Student: The target is a DUF306 domain-containing protein from Neoroseomonas: MPLSRRSAMLACLALTAAPAAFAQAPSNLSGHWRTDAIGAARLPATPHPDITFGAEGRAYGSSGCSRFMGGFTLDGAALRFDPIAGTRMACEPPAMEVEQRFLDALAAVRGWRLEGPALLLTDGTGATVLRLLRAEAG

The starting binder is a nanobody, numbered sequentially: QVKLEESGGGLVQAGGSLRLSCAASGRTFSIEIMGWFRQTPGKERELVAAIYWGNGGTHYADSVKGRFTISRDNAKSTVYLQMNSLKPEDTAVYYCAALLEDDPYMYWGPGTQVTVSS

The predicted pose of the binder on its target:
Amino acid sequence: MPLSRRSAMLACLALTAAPAAFAQAPSNLSGHWRTDAIGAARLPATPHPDITFGAEGRAYGSSGCSRFMGGFTLDGAALRFDPIAGTRMACEPPAMEVEQRFLDALAAVRGWRLEGPALLLTDGTGATVLRLLRAEAG
Amino acid sequence: QVKLEESGGGLVQAGGSLRLSCAASGRTFSIEIMGWFRQTPGKERELVAAIYWGNGGTHYADSVKGRFTISRDNAKSTVYLQMNSLKPEDTAVYYCAALLEDDPYMYWGPGTQVTVSS
Repeated sequence: MPLSRRSAMLACLALTAAPAAFAQAPSNLSGHWRTDAIGAARLPATPHPDITFGAEGRAYGSSGCSRFMGGFTLDGAALRFDPIAGTRMACEPPAMEVEQRFLDALAAVRGWRLEGPALLLTDGTGATVLRLLRAEAG
Repeated sequence: QVKLEESGGGLVQAGGSLRLSCAASGRTFSIEIMGWFRQTPGKERELVAAIYWGNGGTHYADSVKGRFTISRDNAKSTVYLQMNSLKPEDTAVYYCAALLEDDPYMYWGPGTQVTVSS
């Protein structure tokens, strides 16, 4: 009994090109977050950097001075950002200082956890380098 | 919304050059940053280069600094990636990406294959 006809029809199923494997942020991490604090330092009233954990390991948002794009990798509670595109262009204080601190903090991130409504991004020692709150949808 | 279309990929010998282009259409007046990512099989996409639309500021991954140059033509809403001194390690699918002002979505092109033979 040749099943080869079904195998030949597999040409159509060869399109089982699964969506490219993508880094899957769990639902409690994915989405849009606004920065509340960088390290121990309070942010000025503005700017408030934000970050979106998007599909396929994509990270992007505003650093305060300009938008940024980059990637992340995730393994359980371990989180690392790939090199993030950041501006080297001057902009008005305090946005320039906030941007520098925010991007430096992102480069140091090695982990994440939730604490109530807050997302805490932590460095390799477990110290919090970013504290974020969910941004309003859309 | 924007639509991104890459071109310029192909096969090249090590040490050679390619120039990628990515043309944007749609709400192009809102473009804030454009860039290039690349992906090899079994790995996640990595940022290669980015350019800020307003002031022209650029960023490069360490692995491509000095060999790749990103540039833009604002009038054509197009970003370019000049890739010189190509190495087999540069073999990947290259994706154009864009962020627009006040739009939380990152836009992607379909990708173009770059293959560098030894």

All structures and outcomes here come from a prediction model, not from measurement, and real binding may differ.

The binder's Ile33, in CDR1, rests against target Met69. Would you expect Ile33→Pro to help this binder engage the target?

Tutor: No, it should hinder engagement. The model no longer places the binder reliably. Proline offers less reach and restricts the backbone, either of which could disturb the fit against Met69.

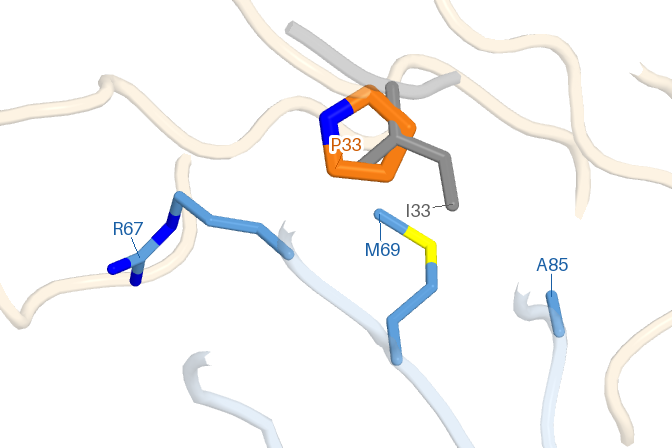
Ile33→Pro near target Arg67, Met69 and Ala85, with the old side chain gray, the new one orange and target residues blue. Each close-up shows one of several predicted models, with close polar atoms joined by dashes; only those that persist from model to model count as bonds in the text.

Student: Gly56, in the binder's CDR2, has no lasting contact with the target. Say what Gly56→Trp does to the interaction.

Tutor: Nothing notable; the predicted interaction holds. Tryptophan finds no steady partner either, so its bulk probably stays outside the interface. The starting design remains the baseline.

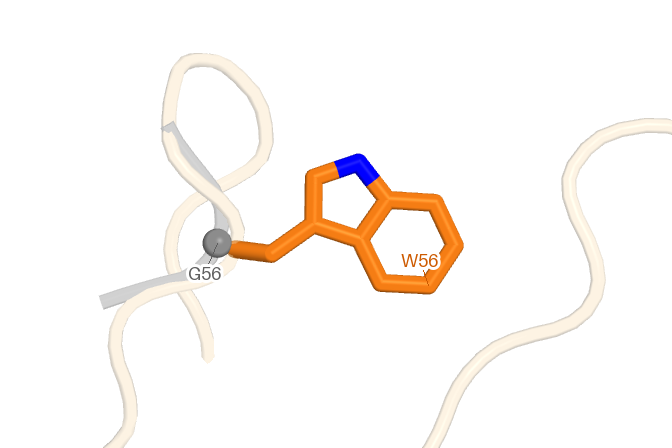
Gly56→Trp, with no target residue near enough to draw.

Student: The binder's Glu32 lies against target Arg67, and its Met106, in CDR3, against target Tyr60 and Met69. Will the target be bound less tightly after Glu32→Asp/Met106→Gln?

Tutor: Yes, less tightly by prediction, and the binding arrangement becomes uncertain. Aspartate keeps the charge but shortens the reach, while glutamine brings a polar group to a hydrophobic contact. Either swap could be responsible.

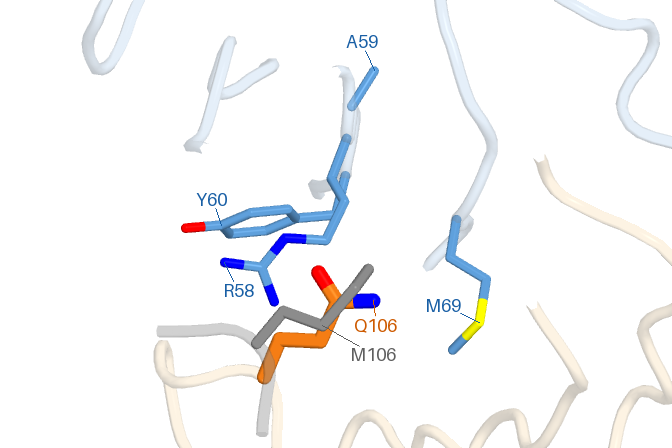
The Met106→Gln swap near target Arg58, Tyr60 and Met69.

Student: Leu99, in the binder's CDR3, nestles among target Tyr60, Arg67 and Met69. Sort Leu99→Phe into one of three bins: stronger binder, weaker binder, or no change.

Tutor: Weaker binder, in the model, with no dependable placement. Phenylalanine is hydrophobic too, so its larger, flat ring probably fits this space poorly.

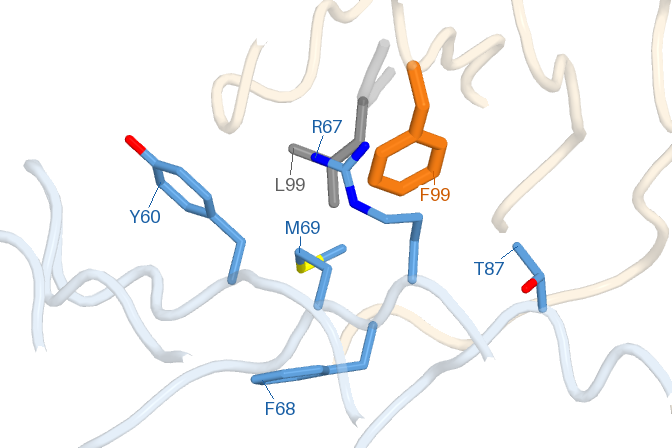
Leu99→Phe among target Tyr60, Arg67, Phe68 and Met69.

Student: Binder Glu32 sits in CDR1, touching target Arg67. If we introduced Glu32→Trp, should we expect the binder to improve?

Tutor: No, expect a decline. The model cannot settle on a complex. Tryptophan can stack against arginine, but here losing a flexible, negative side chain beside that positive charge may matter more.

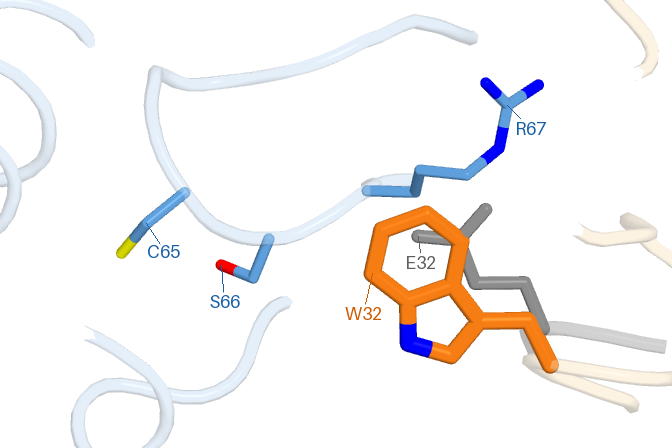
Glu32→Trp beside target Cys65, Ser66 and Arg67.

Student: In CDR3, the backbone of binder Pro104 hydrogen-bonds to target Tyr60, and Met106 touches target Tyr60 and Met69. Would you expect Pro104→Ser/Met106→Ala to help engagement?

Tutor: No, it should hinder it, and the binder's position becomes doubtful. Serine may let the loop flex, and alanine removes most of a hydrophobic side chain. Their effects cannot be separated here.

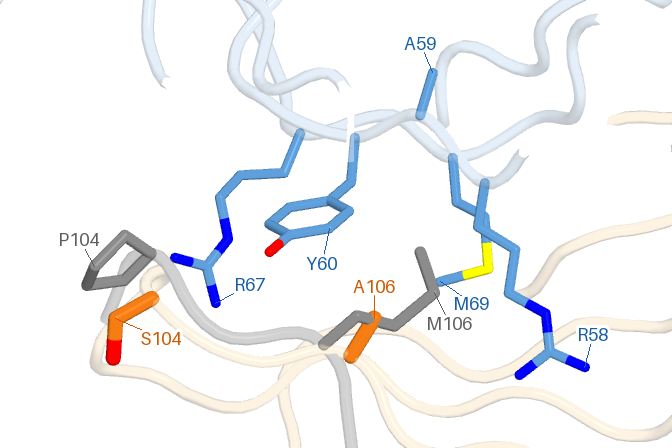
Pro104→Ser/Met106→Ala near target Arg58, Tyr60, Arg67 and Met69.

Student: Take binder Glu32 again, against target Arg67. What does Glu32→Pro do to the interaction?

Tutor: It is predicted to loosen it, leaving no trustworthy arrangement. Proline removes the charge and constrains CDR1. With the aspartate and tryptophan variants, this suggests that glutamate's length and charge together suit the spot, though aspartate came with a second swap.

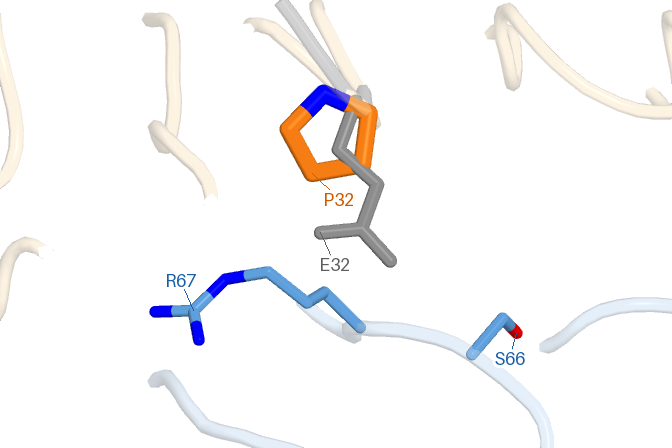
Glu32→Pro, overlaid on the baseline pose, near target Ser66 and Arg67.

Student: Binder Met106 lies across target Tyr60 and Met69. Will the target be bound less tightly after Met106→Ser alone?

Tutor: Yes, the model expects looser binding and cannot dock the binder convincingly. This isolates position 106, which seems to need a long, nonpolar side chain. That could also account for both earlier double swaps, without clearing their other halves.

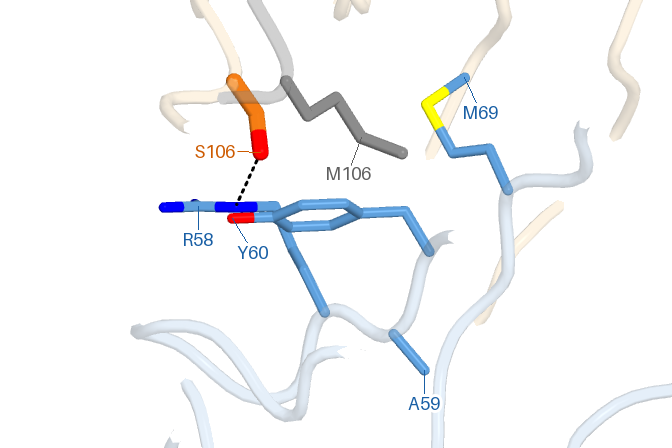
Met106→Ser near target Arg58, Tyr60 and Met69.

Student: Ala98, in the binder's CDR3, only grazes target Met69. Is Ala98→Pro a stronger binder, a weaker binder, or no change?

Tutor: A weaker binder by prediction, with an unsettled position. So faint a contact explains little. Proline removes a backbone hydrogen-bond donor and may distort the stretch that presents neighboring Leu99.

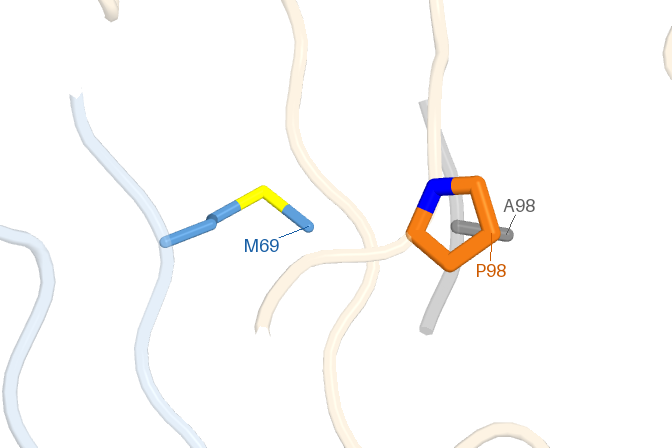
Ala98→Pro, overlaid on the baseline pose, near target Met69.

Student: Binder Leu99 contacts target Tyr60, Arg67 and Met69. Should we expect Leu99→Lys to improve the binder?

Tutor: No, expect a decline, and no reliable complex emerges. Lysine would put a positive charge in a largely hydrophobic site beside Arg67. Like phenylalanine, it also lacks leucine's compact, branched shape.

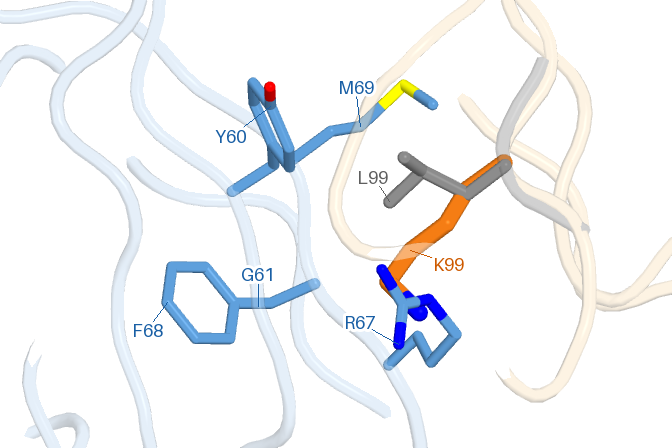
Leu99→Lys, overlaid on the baseline pose, among target Tyr60, Arg67, Phe68 and Met69.

Student: Binder Ile33 leans on target Met69. Would you expect Ile33→Leu to help engagement?

Tutor: Yes, it should help. Leucine keeps Met69 and also reaches target Phe68. It branches farther from the backbone than isoleucine, which probably improves the fit without the constraint proline imposes. This becomes the baseline.

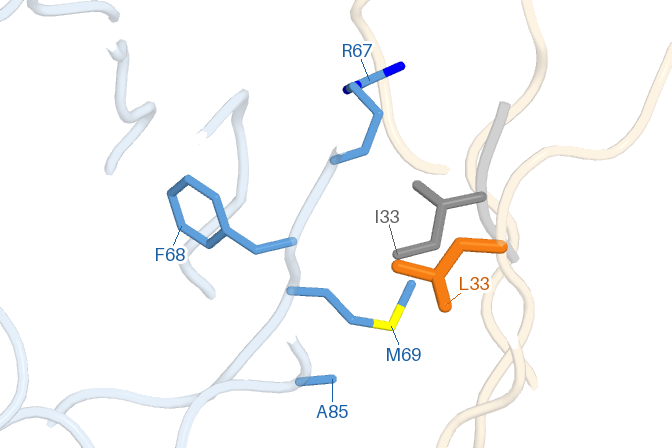
Ile33→Leu near target Arg67, Phe68, Met69 and Ala85.

Student: Gly54, in the binder's CDR2, makes no consistent target contact. Say what Gly54→Ser does to the interaction.

Tutor: It tightens the predicted interaction, and Ser54 joins the baseline. Serine makes no consistent contact either, so the contacts do not explain the gain. It might steady the loop, being less flexible than glycine.

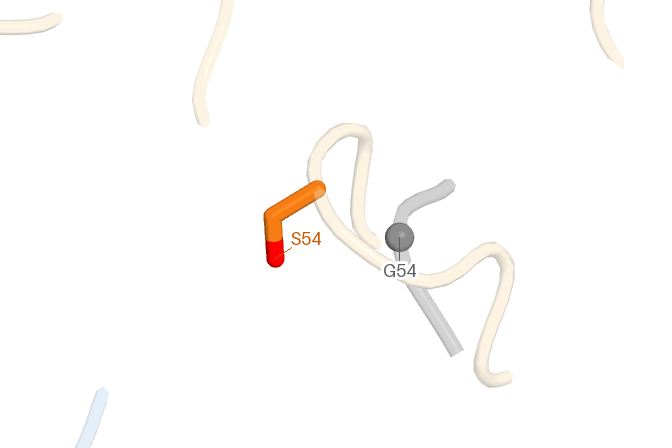
Gly54→Ser, with no target residue within drawing range.

Student: Tyr52, in the binder's CDR2, hydrogen-bonds to the backbone of target Arg67 and Ala85 and lies against target Thr87 and Met89. Will the target be bound less tightly after Tyr52→Pro?

Tutor: No, more tightly in the model, so the swap is carried forward. Proline only brushes Thr87, and binder Glu32 loses its contact with Arg67. However, binder Leu33 now reaches target Gly86 and Thr87, and framework Tyr95 meets target Arg58. Removing the large ring may let the surfaces settle together, outweighing the lost hydrogen bonds.

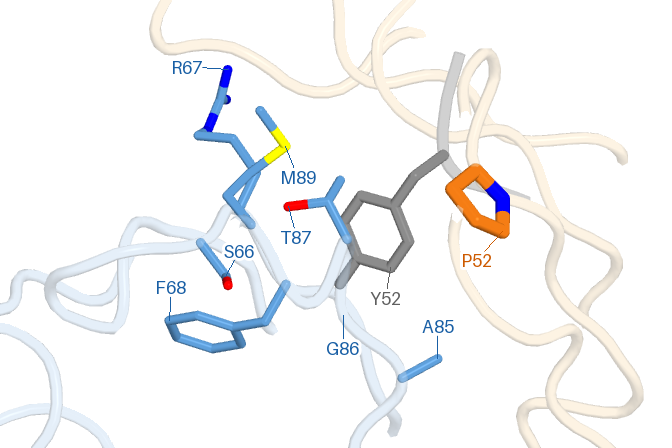
Tyr52→Pro near target Arg67, Ala85, Gly86, Thr87 and Met89.

Student: Tyr105, in the binder's CDR3, has only marginal contact with target Tyr60. Which bin takes Tyr105→Glu: stronger, weaker, or no change?

Tutor: Stronger, as computed, and it enters the baseline. Glutamate is also marginal against Tyr60, while binder Glu32 regains target Arg67. Extra negative charge may suit this arginine-bearing face, but the local contacts give no clear reason.

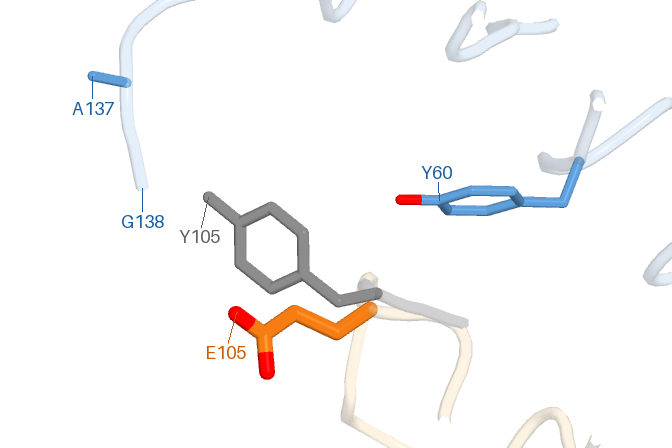
Tyr105→Glu near target Tyr60, Ala137 and Gly138.

Student: Gly35, at the end of the binder's CDR1, just skims target Met69. If we introduced Gly35→Glu, should we expect an improvement?

Tutor: No, expect a steep decline, with no credible placement of the binder. Glycine probably leaves room for Met69, and glutamate would crowd that hydrophobic space with a charged group.

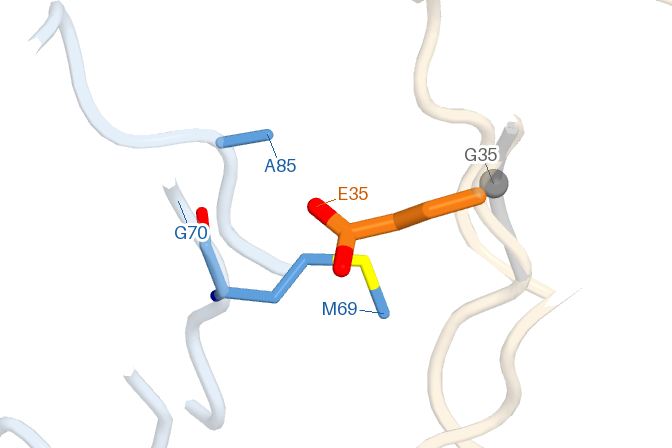
Gly35→Glu, overlaid on the baseline pose, near target Met69, Gly70 and Ala85.

Student: In the binder's CDR2, Gly57 hardly reaches target Arg88, and His59 rests on target Pro83 and Ala85. Would you expect Gly57→Asn/His59→Phe to help engagement?

Tutor: Yes, it should help, and both swaps join the baseline. Asn57 settles against Arg88, Phe59 adds target Ile84 to its contacts, and binder Asn55 gains a hydrogen bond to the backbone of target Thr87. A nonpolar ring plausibly suits the hydrophobic part of this target loop, and an amide its polar end, but neither swap can take the credit alone.

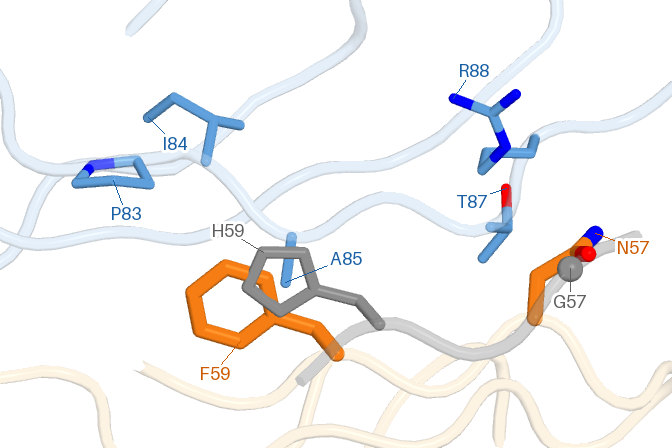
Gly57→Asn/His59→Phe along target Pro83, Ile84, Ala85, Thr87 and Arg88.

Student: Binder Leu99 now touches target Tyr60, Arg67, Phe68 and Met69. What does Leu99→Ala do to the interaction?

Tutor: It loosens the predicted interaction greatly. Alanine retains only Arg67. Elsewhere, binder Phe59 loses target Ile84 and binder Met106 loses target Arg58. Leucine apparently fills a space that helps seat the wider interface.

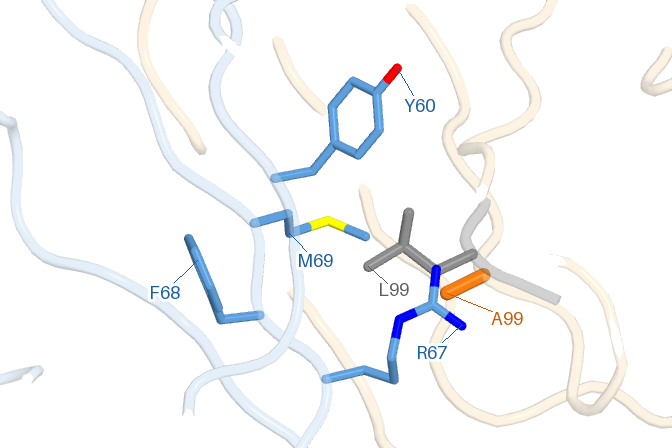
Leu99→Ala among target Tyr60, Arg67, Phe68 and Met69.

Student: Binder Asn57 lies against target Arg88, and Leu99 against target Tyr60, Arg67, Phe68 and Met69. Will the target be bound less tightly after Asn57→Gly/Leu99→Asn?

Tutor: Yes, far less tightly by prediction. Gly57 only grazes target Gly86, Thr87 and Arg88. Asn99 touches Arg67 and hydrogen-bonds to the Phe68 backbone, but gives up Tyr60 and Met69. Also gone are binder Glu32's salt bridge to Arg67, Asn55's bond to Thr87 and Phe59's contact with Ile84. A hydrogen bond is probably a poor trade for leucine's hydrophobic fit, although the change at 57 may contribute.

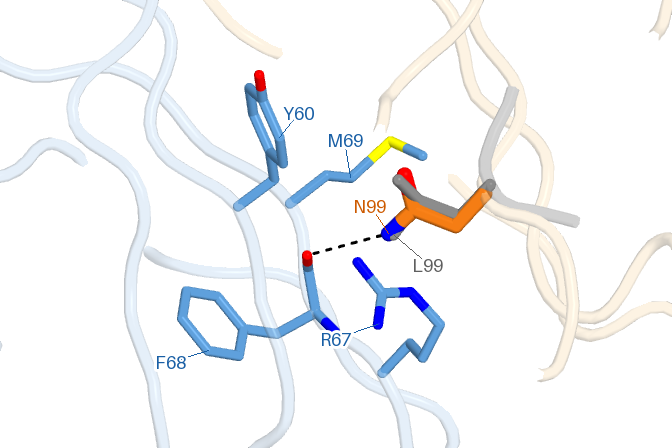
The Leu99→Asn swap among target Tyr60, Arg67, Phe68 and Met69.

Student: Which design comes out best overall?

Tutor: The baseline carrying Ile33→Leu/Tyr52→Pro/Gly54→Ser/Gly57→Asn/His59→Phe/Tyr105→Glu. It is predicted to bind far better than the start, with a confidently modelled interface.

Its sequence is: QVKLEESGGGLVQAGGSLRLSCAASGRTFSIELMGWFRQTPGKERELVAAIPWSNGNTFYADSVKGRFTISRDNAKSTVYLQMNSLKPEDTAVYYCAALLEDDPEMYWGPGTQVTVSS

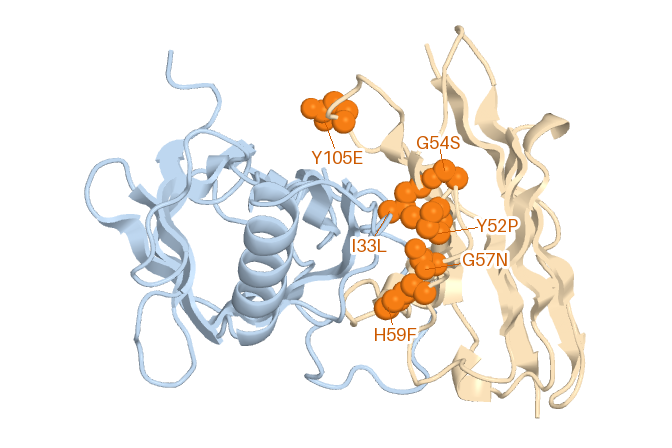
The whole final complex, with the target pale blue, the binder pale orange and side chains that differ from the start as orange spheres.

Student: What does this target want from a binder?

Tutor: The predictions favor a well-fitted hydrophobic surface around target Met69 and Tyr60. On the binder, that means leucine at 33 and 99, methionine at 106, and room left by Gly35. Ala97 and framework Phe37 and Leu47 also contact Met69, though no step varies them.

Around that core, they favor binder Glu32 for a salt bridge to target Arg67, and Glu105, which hydrogen-bonds to target Tyr60 in the final model. Along the target loop from Pro83 to Arg88, they favor a compact Pro52 and the pairing of Asn57 with Phe59. Ser54 helps without an evident contact.

They argue against larger, smaller, polar or charged replacements for Leu99, a short or polar residue at 106, glutamate at 35, tryptophan at 32, and proline at 32, 33 or 98.